Biochemist: The target is a STAS domain-containing protein, with this sequence: MTAPHPTGVHAAPDPETATLTVRVTGELDDACGAELIAVVAAHLTGPAAPSAVRLDFGGLAGIDPLGLAALLMVRRHCAAAGAVLRLDGRPPFLERRLRRTNVFDHLTGA

The starting design is an 80-residue minibinder: QEEEREKRRLIRELKKDPNSVETYIKLLRAIFKDFGQPERFERWLRKAKRDPKARKYFREILLALRDAILTVVREEKAKQ

Co-folded model of the target and the binder:
């Protein structure tokens, strides 16, 4: 039986820490990216808005240039709301893609 | 190697003129080429010309790239 990596965006708000964790699985492309942005933006503008957004890439299997751009768009939303953005669980292929283009590289900074 | 040089050239151009839509399009094209997906970019660009939802997403990408460019510029100046 093949272990599937379905594309998905799964939000888990934690009011006690004011942190929104969003787990991104499968292939991050323009469709998944649009969903990711919509989910993050809705939480940032809603009641009990988080002060930190944590994207968890532990289940990520692939990414394309439109998915990389979606991460920059999430950063814009976080900056506008005054929320800290973290990219956690980054697999080696994601690290390499972020490093290869200067405009994405600053997303890996702590 | 040629793709890396082109991306660096386009980024330098954007640092001097961060509102050049045409140059952001060239940068995105170069990035798709680096991923081995140049035909996918051309297909996506054609869709953005016809579909209002895709066009909105395209504008959002351009704004996000612009903000990233401005961040890099700010950080570079802070090191001088």
């Amino acid at each position: 039986m093949t272990a599937p990596h379905p594309t998905g965006v799964h939000a888990a708000p934690d009011p006690e820490t004011a942190t929104l964790t969003v787990r991104v699985t499968g292939e991050l492309d323009d469709a998944c990216g649009a969903e990711l942005i919509a989910v993050v933006a809705a939480h940032l503008t809603g009641p009990a808005a988080p002060s930190a957004v944590r994207l968890d890439f532990g289940g990520l299997a692939g990414i394309d240039p439109l998915g990389l751009a979606a991460l920059l768009m999430v950063r814009r939303h976080c900056a506008a709301a005054g929320a800290v953005l973290r990219l956690d669980g980054r697999p080696p292929f994601l690290e390499r893609r972020l490093r290869r283009t200067n405009v994405f590289d600053h997303l890996t900074g702590a | 190697q040629e793709e890396e040089r082109e991306k660096r050239r386009l980024i330098r151009e954007l640092k001097k003129d961060p509102n050049s839509v045409e140059t952001y399009i060239k940068l995105l094209r170069a990035i798709f080429k680096d991923f081995g997906q140049p035909e996918r970019f051309e297909r996506w660009l054609r869709k953005a010309k016809r579909d209002p939802k895709a066009r909105k997403y395209f504008r959002e990408i351009l704004l996000a790239l612009r903000d990233a460019i401005l961040t890099v510029v700010r950080e570079e100046k802070a090191k001088q």

Structural biologist: The structures and outcomes here are all computed predictions, and none has been checked by experiment.

Biochemist: With the start as our baseline, will the target be bound less tightly after the binder swaps Phe35Glu, Trp44Ile, Tyr57Met and Glu60Val?

Structural biologist: Yes, far less tightly, by prediction. Phe35, on binder helix 2, lies against the target's Asp64, Pro65, Leu68 and Arg97, whereas glutamate makes only a salt bridge to Arg97. On helix 4, Met57 loses the tyrosine's contacts with target Asp30 and Met73, while Ile44 and Val60 keep the old partners. Lost aromatic packing is a plausible cause, but no single swap can be blamed.

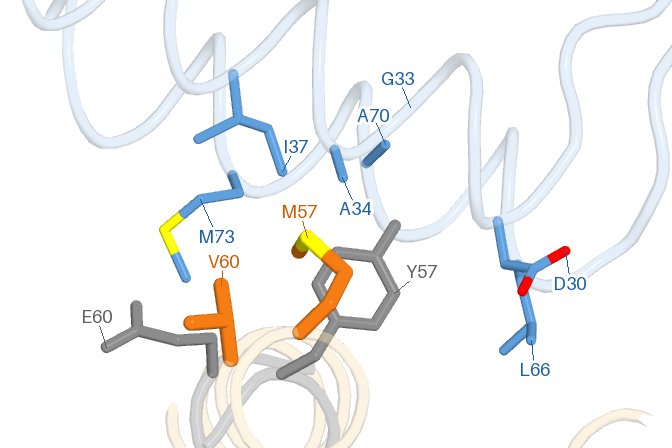
Tyr57Met and Glu60Val, with old side chains in gray, new ones in orange, and target residues including Asp30, Ala34 and Met73 in blue. Each close-up shows one of several predicted models, with close polar atoms joined by dashes; a bond that most other predictions lack is treated as absent in the text.

Biochemist: Can a Gln1Asp design out-bind the baseline?

Structural biologist: No, it is predicted to tie. Gln1, at the binder's tip, has no lasting partner, and aspartate forms a salt bridge with target Arg100. An exposed ion pair on a mobile chain end may be worth little. We keep the start.

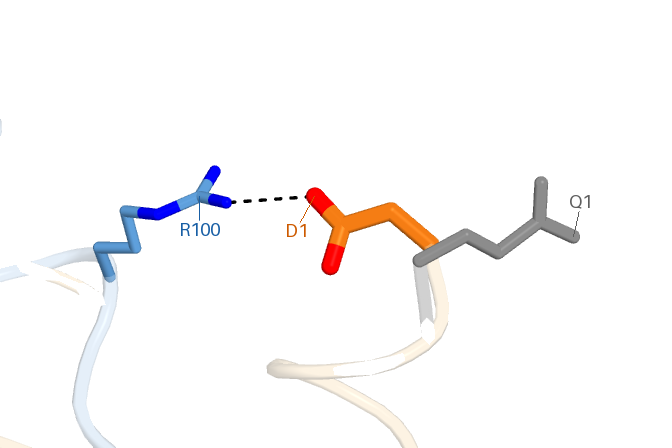
Gln1Asp, shown with target Arg100.

Biochemist: Would one anticipate Val72Thr to bind less well than the baseline?

Structural biologist: No, comparable binding is predicted. Val72, on binder helix 4, only grazes target Asn102, while threonine hydrogen-bonds to target His106. That bond probably just replaces one to water, and the swap is left out.

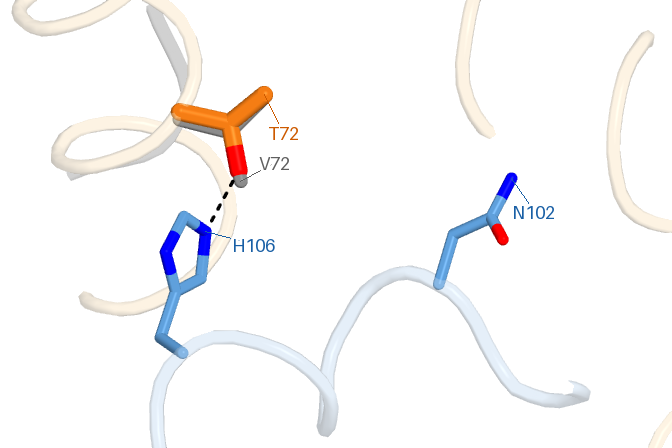
Val72Thr, shown with target Asn102 and His106.

Biochemist: Compare Thr71Glu with the baseline: which binds more tightly?

Structural biologist: Neither; they look equivalent in the predictions. Thr71, also on helix 4, brushes the target's Arg75 and His106. The longer glutamate rests against His106, but with no evident benefit, so the baseline stands.

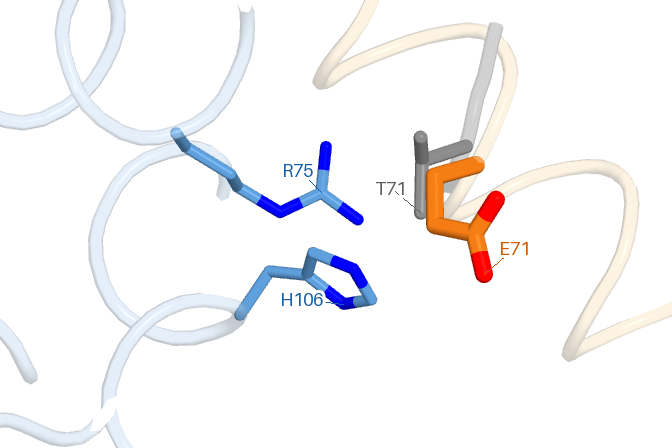
Thr71Glu, shown with target Arg75 and His106.

Biochemist: Does Arg40Gln reduce the binder's affinity?

Structural biologist: No, computed affinity seems steady. Arg40, on binder helix 3, forms salt bridges with target Asp30 and Asp64, and glutamine holds no steady contact. I infer that those bridges roughly repay the cost of stripping water from the charges, and little more. Arginine stays.

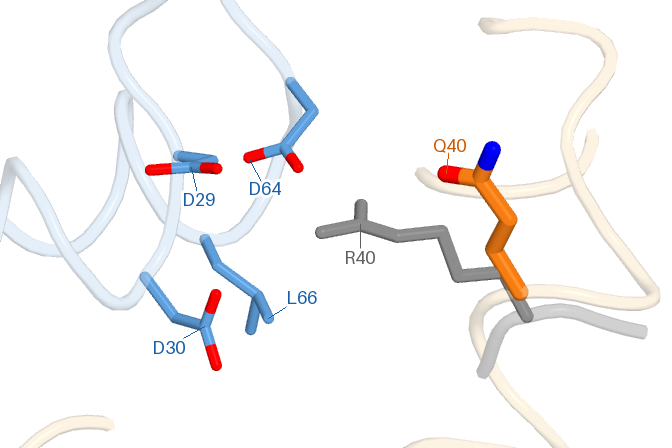
Arg40Gln, shown with target Asp29, Asp30, Asp64 and Leu66.

Biochemist: Will the target be bound less tightly after Phe32Ile?

Structural biologist: Yes, predicted binding is far weaker. The ring of Phe32, on binder helix 2, sits against target Pro65 and Leu66. The variant cannot be placed reliably on the target, so its contacts are unknown. Isoleucine is hydrophobic too, which suggests that the ring's reach or flat shape matters.

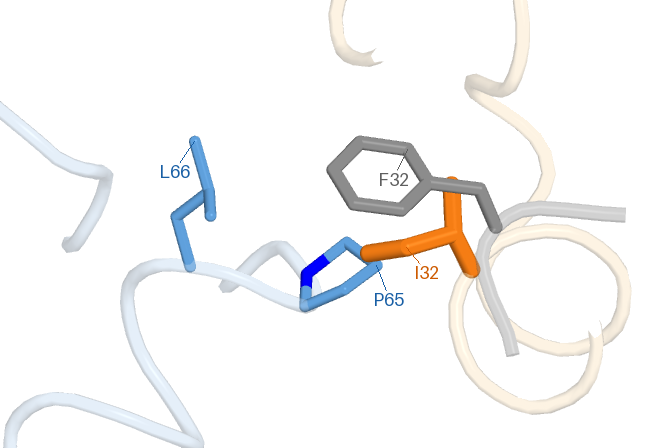
Phe32Ile laid onto the earlier design's pose, with target Pro65 and Leu66.

Biochemist: Can Glu75Lys out-bind the baseline?

Structural biologist: Yes, the prediction is that it can, and it becomes the new baseline. Glu75, late in binder helix 4, has no stable partner, and lysine only skims target His106. Elsewhere, binder Leu65 gains target Leu72, while binder Ile31 loses target Pro65. These contacts do not explain the gain, though a positive charge may be better suited to the neighbourhood of target Asp105.

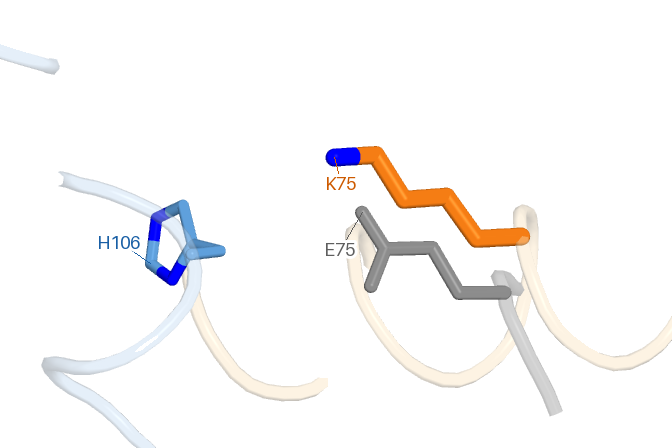
Glu75Lys, shown with target His106.

Biochemist: With Lys75 in place, would one anticipate Phe32Val to bind less well?

Structural biologist: Yes, much weaker binding is expected. Valine still touches target Pro65 but no longer reaches Leu66, and binder helix 1 loses contacts with target Thr101 and Val103. Together with the isoleucine result, this suggests that a smaller, branched side chain cannot cover the patch as the ring does.

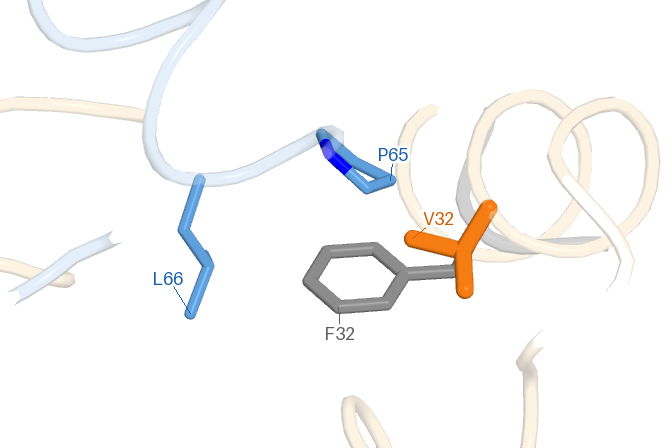
Phe32Val, shown with target Pro65 and Leu66.

Biochemist: Put Gln1Asp on the Lys75 baseline and compare the two: which binds more tightly?

Structural biologist: Neither; they are modelled as equivalent. Aspartate again pairs with target Arg100 where glutamine has no steady partner. An added salt bridge need not mean a better design, and this one is not kept.

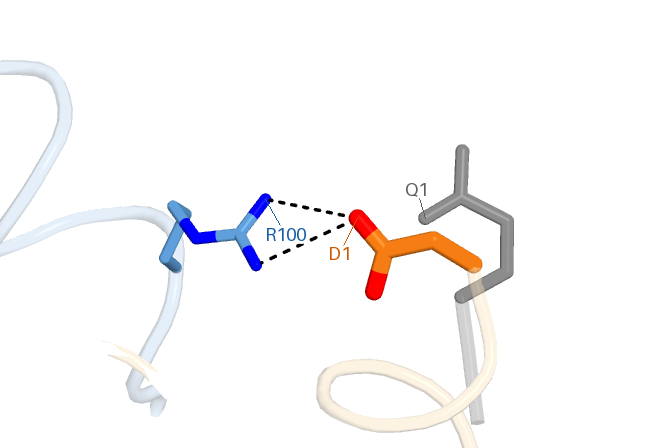
Gln1Asp, shown with the target's Arg100.

Biochemist: Does Leu63Phe reduce affinity?

Structural biologist: Yes, predicted affinity decreases. Leucine and phenylalanine at this helix 4 position both make only glancing contact with target Arg76. Packing changes elsewhere, with binder Leu65 losing target Leu72 and binder Ile31 regaining target Pro65, but the contacts offer no clear reason for the decline.

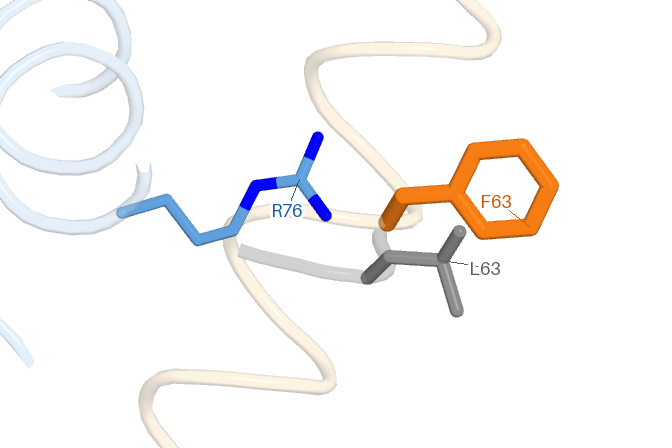
Leu63Phe, shown with target Arg76.

Biochemist: Will the target be bound less tightly after Phe35Asn?

Structural biologist: Yes, far less tightly in the prediction. The binder's ring spans target Asp64, Pro65, Leu68 and Arg97. Asparagine keeps Pro65 and hydrogen-bonds to Arg97 but gives up the rest. This swap isolates position 35, and a small polar group appears to be a poor substitute for broad nonpolar packing.

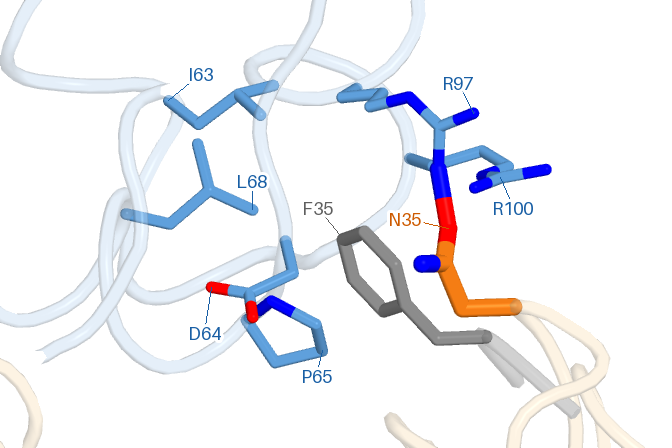
Phe35Asn, shown with target residues including Asp64, Pro65, Leu68 and Arg97.

Biochemist: Can Glu3Phe out-bind the baseline?

Structural biologist: Yes, it is computed to bind more tightly. Glu3, on binder helix 1, makes no lasting contact, whereas phenylalanine lies against target Arg100. Arginine's flat end group and hydrocarbon stem both suit an aromatic ring, which may explain the gain. Binder Lys7 also trades its hydrogen bond to target Thr101 for one to Asn102, and its charge no longer crowds Arg100. Phe3 joins Lys75 in the baseline.

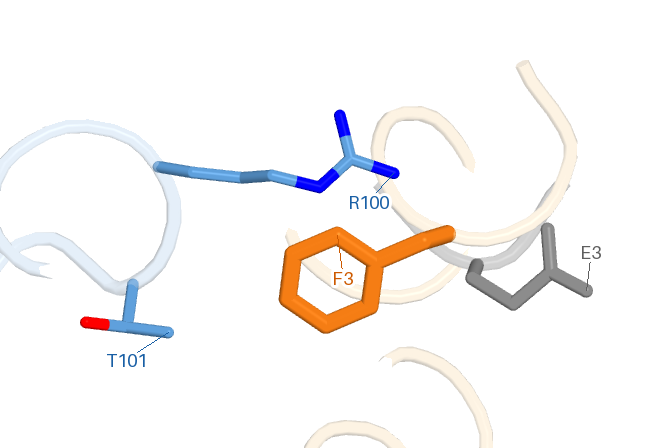
Glu3Phe, shown with target Arg100 and Thr101.

Biochemist: On this baseline, would one anticipate Thr71Glu to bind less well?

Structural biologist: Yes, weaker binding is predicted. Binder Thr71 now nestles against target Asp105 and His106 and hydrogen-bonds to the histidine. Glutamate retains only the His106 packing, and may be unwelcome near an aspartate. The same swap is neutral in the starting design, probably because threonine has less to lose there.

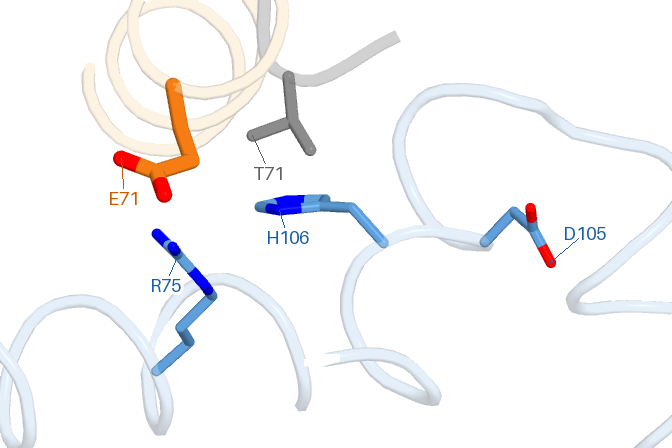
Thr71Glu, shown with target Arg75, Asp105 and His106.

Biochemist: Compare the baseline with a design carrying Lys7Met, Ile25Val, Arg40Lys and Thr71Glu: which binds more tightly?

Structural biologist: The baseline does, by prediction. Binder Met7 touches target Thr101 but lacks lysine's hydrogen bonds to Asn102 and the Arg100 backbone. Binder Lys40 keeps the bridge to target Asp64 but not Asp30, and binder Glu71 loses target Asp105 and His106. Position 25 has no steady contact either way. Thr71Glu is unfavorable alone on this baseline, but the shares here cannot be separated.

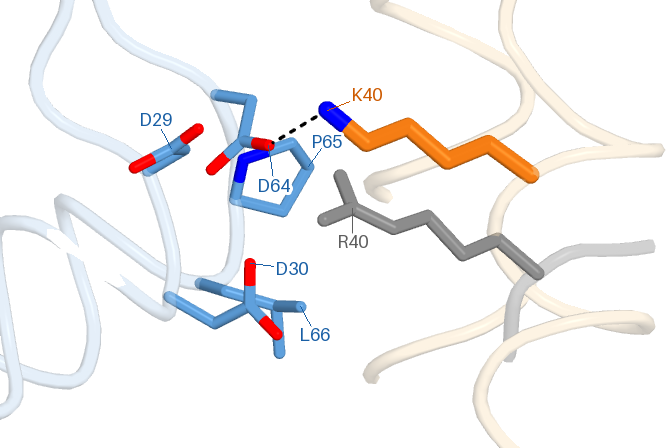
Arg40Lys, shown with target residues including Asp30, Asp64 and Leu66.

Biochemist: Does Ala68Asp reduce affinity?

Structural biologist: Yes, computed affinity drops sharply. Ala68, on binder helix 4, tucks against target Val103 and His106, and aspartate keeps only His106. The binder shifts on the target, and its Phe3, Glu4 and Lys7 lose contacts with target Arg100. This close, partly nonpolar spot probably cannot accommodate a larger, charged group.

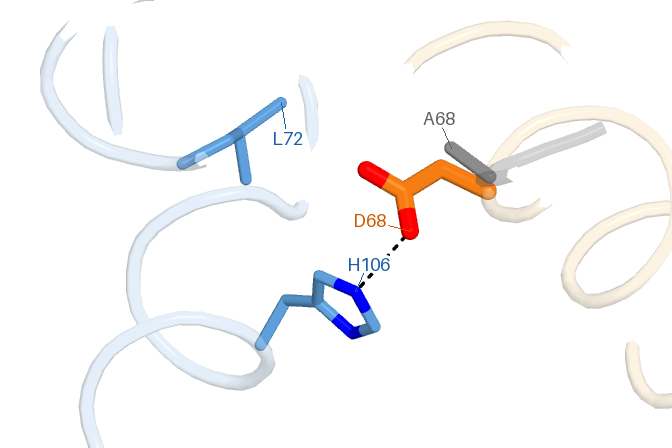
Ala68Asp, with the old binder laid onto the new pose and target Leu72 and His106 drawn.

Biochemist: Will the target be bound less tightly after Phe35Ile, Ile61Leu, Asp67Glu and Lys75Ile together?

Structural biologist: Yes, the predicted loss is large. Binder Ile35 keeps target Pro65 and Arg97 but loses Ile63 and Asp64. In this baseline, binder Lys75 forms a salt bridge with target Asp105 and a hydrogen bond to the Ala110 backbone, and isoleucine makes neither. Binder Leu61 still meets target Ala69 and Met73, and binder Glu67 still pairs with target Arg76. That points toward positions 35 and 75 without isolating either.

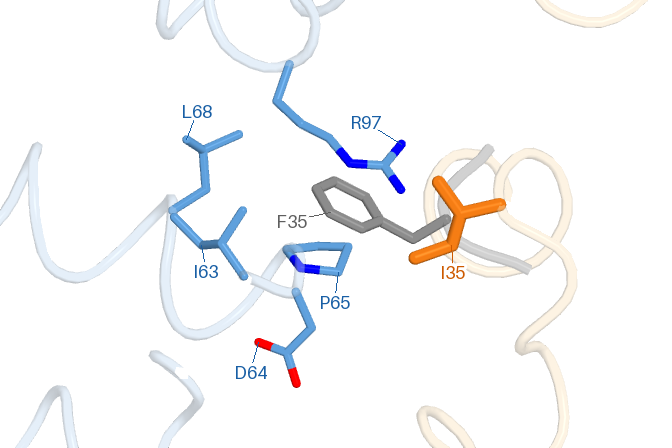
Phe35Ile, shown with target Ile63, Asp64, Pro65, Leu68 and Arg97.

Biochemist: Can Arg40Lys alone out-bind the baseline?

Structural biologist: No, the predictions have them level, so the baseline is unchanged. Lysine gives up the bridge to target Asp30, keeps the one to Asp64 and leans on Leu66. As with glutamine, this binder position seems tolerant.

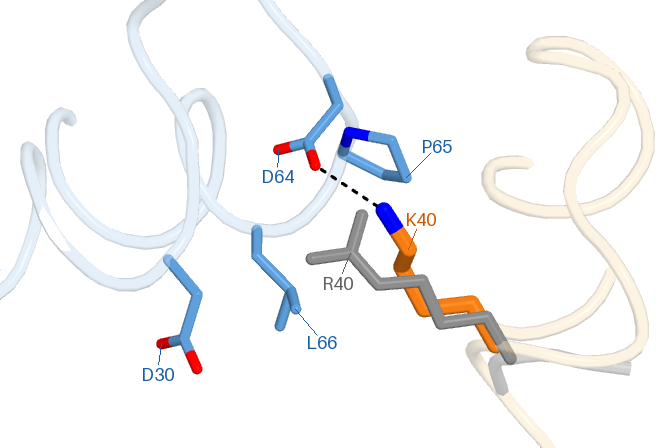
Arg40Lys, shown with target Asp30, Asp64, Pro65 and Leu66.

Biochemist: Would one anticipate a design with Lys7Tyr, Asp34Lys, Gln37Ser and Ile69Leu to bind less well?

Structural biologist: Yes, far weaker binding is expected. No trustworthy arrangement of the complex emerges, so I can describe only the old contacts. Binder Asp34 pairs with target Arg97 and Arg100, where a lysine could be repelled. Binder Lys7 hydrogen-bonds to target Asn102 and the Arg100 backbone, the binder's loop residue Gln37 rests on target Pro65, and binder Ile69 grazes Asn102. The charge reversal is a reasonable suspect, but any of the swaps could contribute.

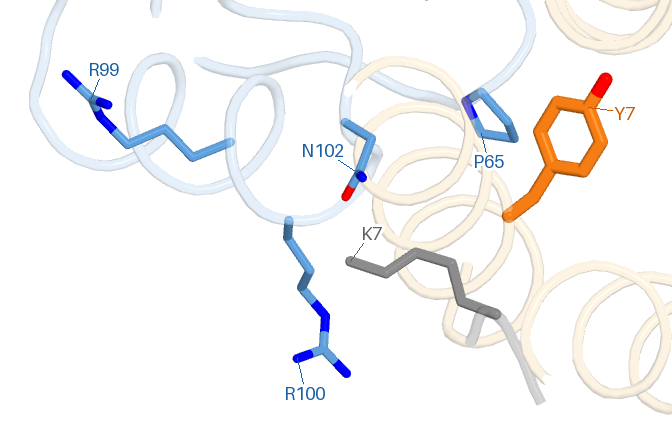
Lys7Tyr laid onto the earlier design's pose, with target Pro65, Arg99, Arg100 and Asn102.

Biochemist: Compare the baseline with a design carrying Ser20Asp, Arg40Lys, Trp44Leu and Ile69Tyr: which binds more tightly?

Structural biologist: The new design is predicted to, and all four swaps are kept. Where Ile69 on binder helix 4 hardly reaches target Asn102, tyrosine lies against it and hydrogen-bonds to the backbone of target Thr101. On binder helix 3, Leu44 has only a trace of tryptophan's contact with target Leu66, and Lys40 bridges to target Asp64 alone. Loop position 20 has no steady contact before or after. Tyrosine's reach and hydroxyl are an appealing explanation, especially as Arg40Lys alone is neutral, but the credit belongs to the set.

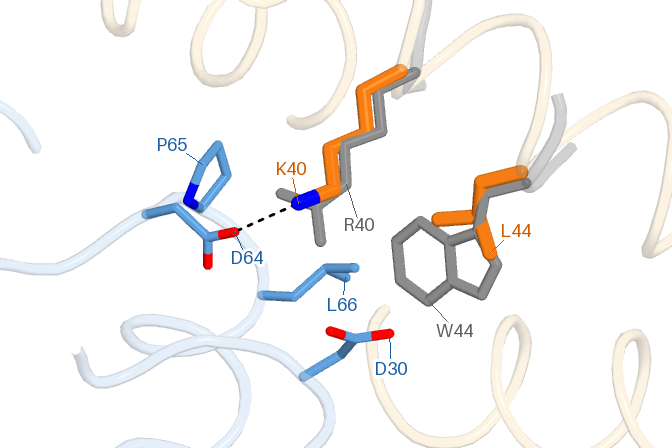
Arg40Lys and Trp44Leu, shown with target Asp30, Asp64, Pro65 and Leu66.

Biochemist: Which design is best overall?

Structural biologist: That one, which is predicted to bind far better than the start, with a confidently modelled interface. It carries Glu3Phe, Ser20Asp, Arg40Lys, Trp44Leu, Ile69Tyr and Glu75Lys: QEFEREKRRLIRELKKDPNDVETYIKLLRAIFKDFGQPEKFERLLRKAKRDPKARKYFREILLALRDAYLTVVRKEKAKQ

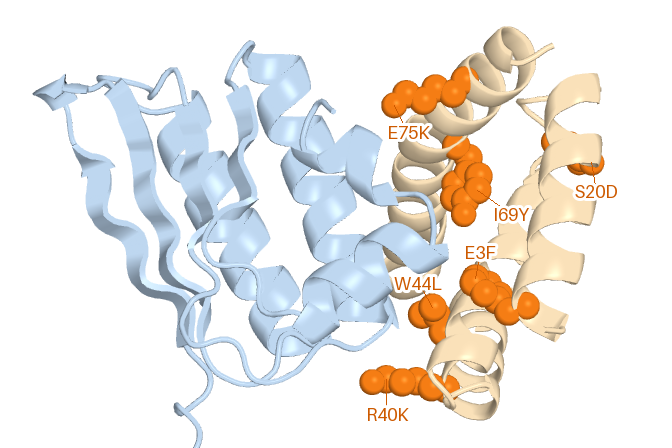
The whole final complex, with the target in pale blue, the binder in pale orange and side chains that differ from the start as orange spheres.

Biochemist: So what does this target want from a binder?

Structural biologist: The predictions most clearly favor phenylalanines at binder positions 32 and 35, covering the target around Pro65, Leu66 and Leu68, and a small, uncharged residue at 68 against target Val103 and His106. Binder Ile61 and Ala64 add nonpolar packing around target Met73, and binder Asp67 pairs with target Arg76, though none of these is varied alone.

Around that core, they favor an aromatic ring at binder position 3 against target Arg100, and lysine at 75 near target Asp105. Threonine is preferred to glutamate at 71 once it engages the target. With less certainty, because the evidence comes from combined swaps, they favor an acid at 34 facing target Arg97 and Arg100, and hydrogen-bonding side chains at 7 and 69 near target Asn102.

Salt bridges from binder positions 1 and 40 make little predicted difference. The changes to avoid, by these predictions, are phenylalanine at 63 and, above all, smaller branched residues at 32, a small polar residue at 35 and aspartate at 68.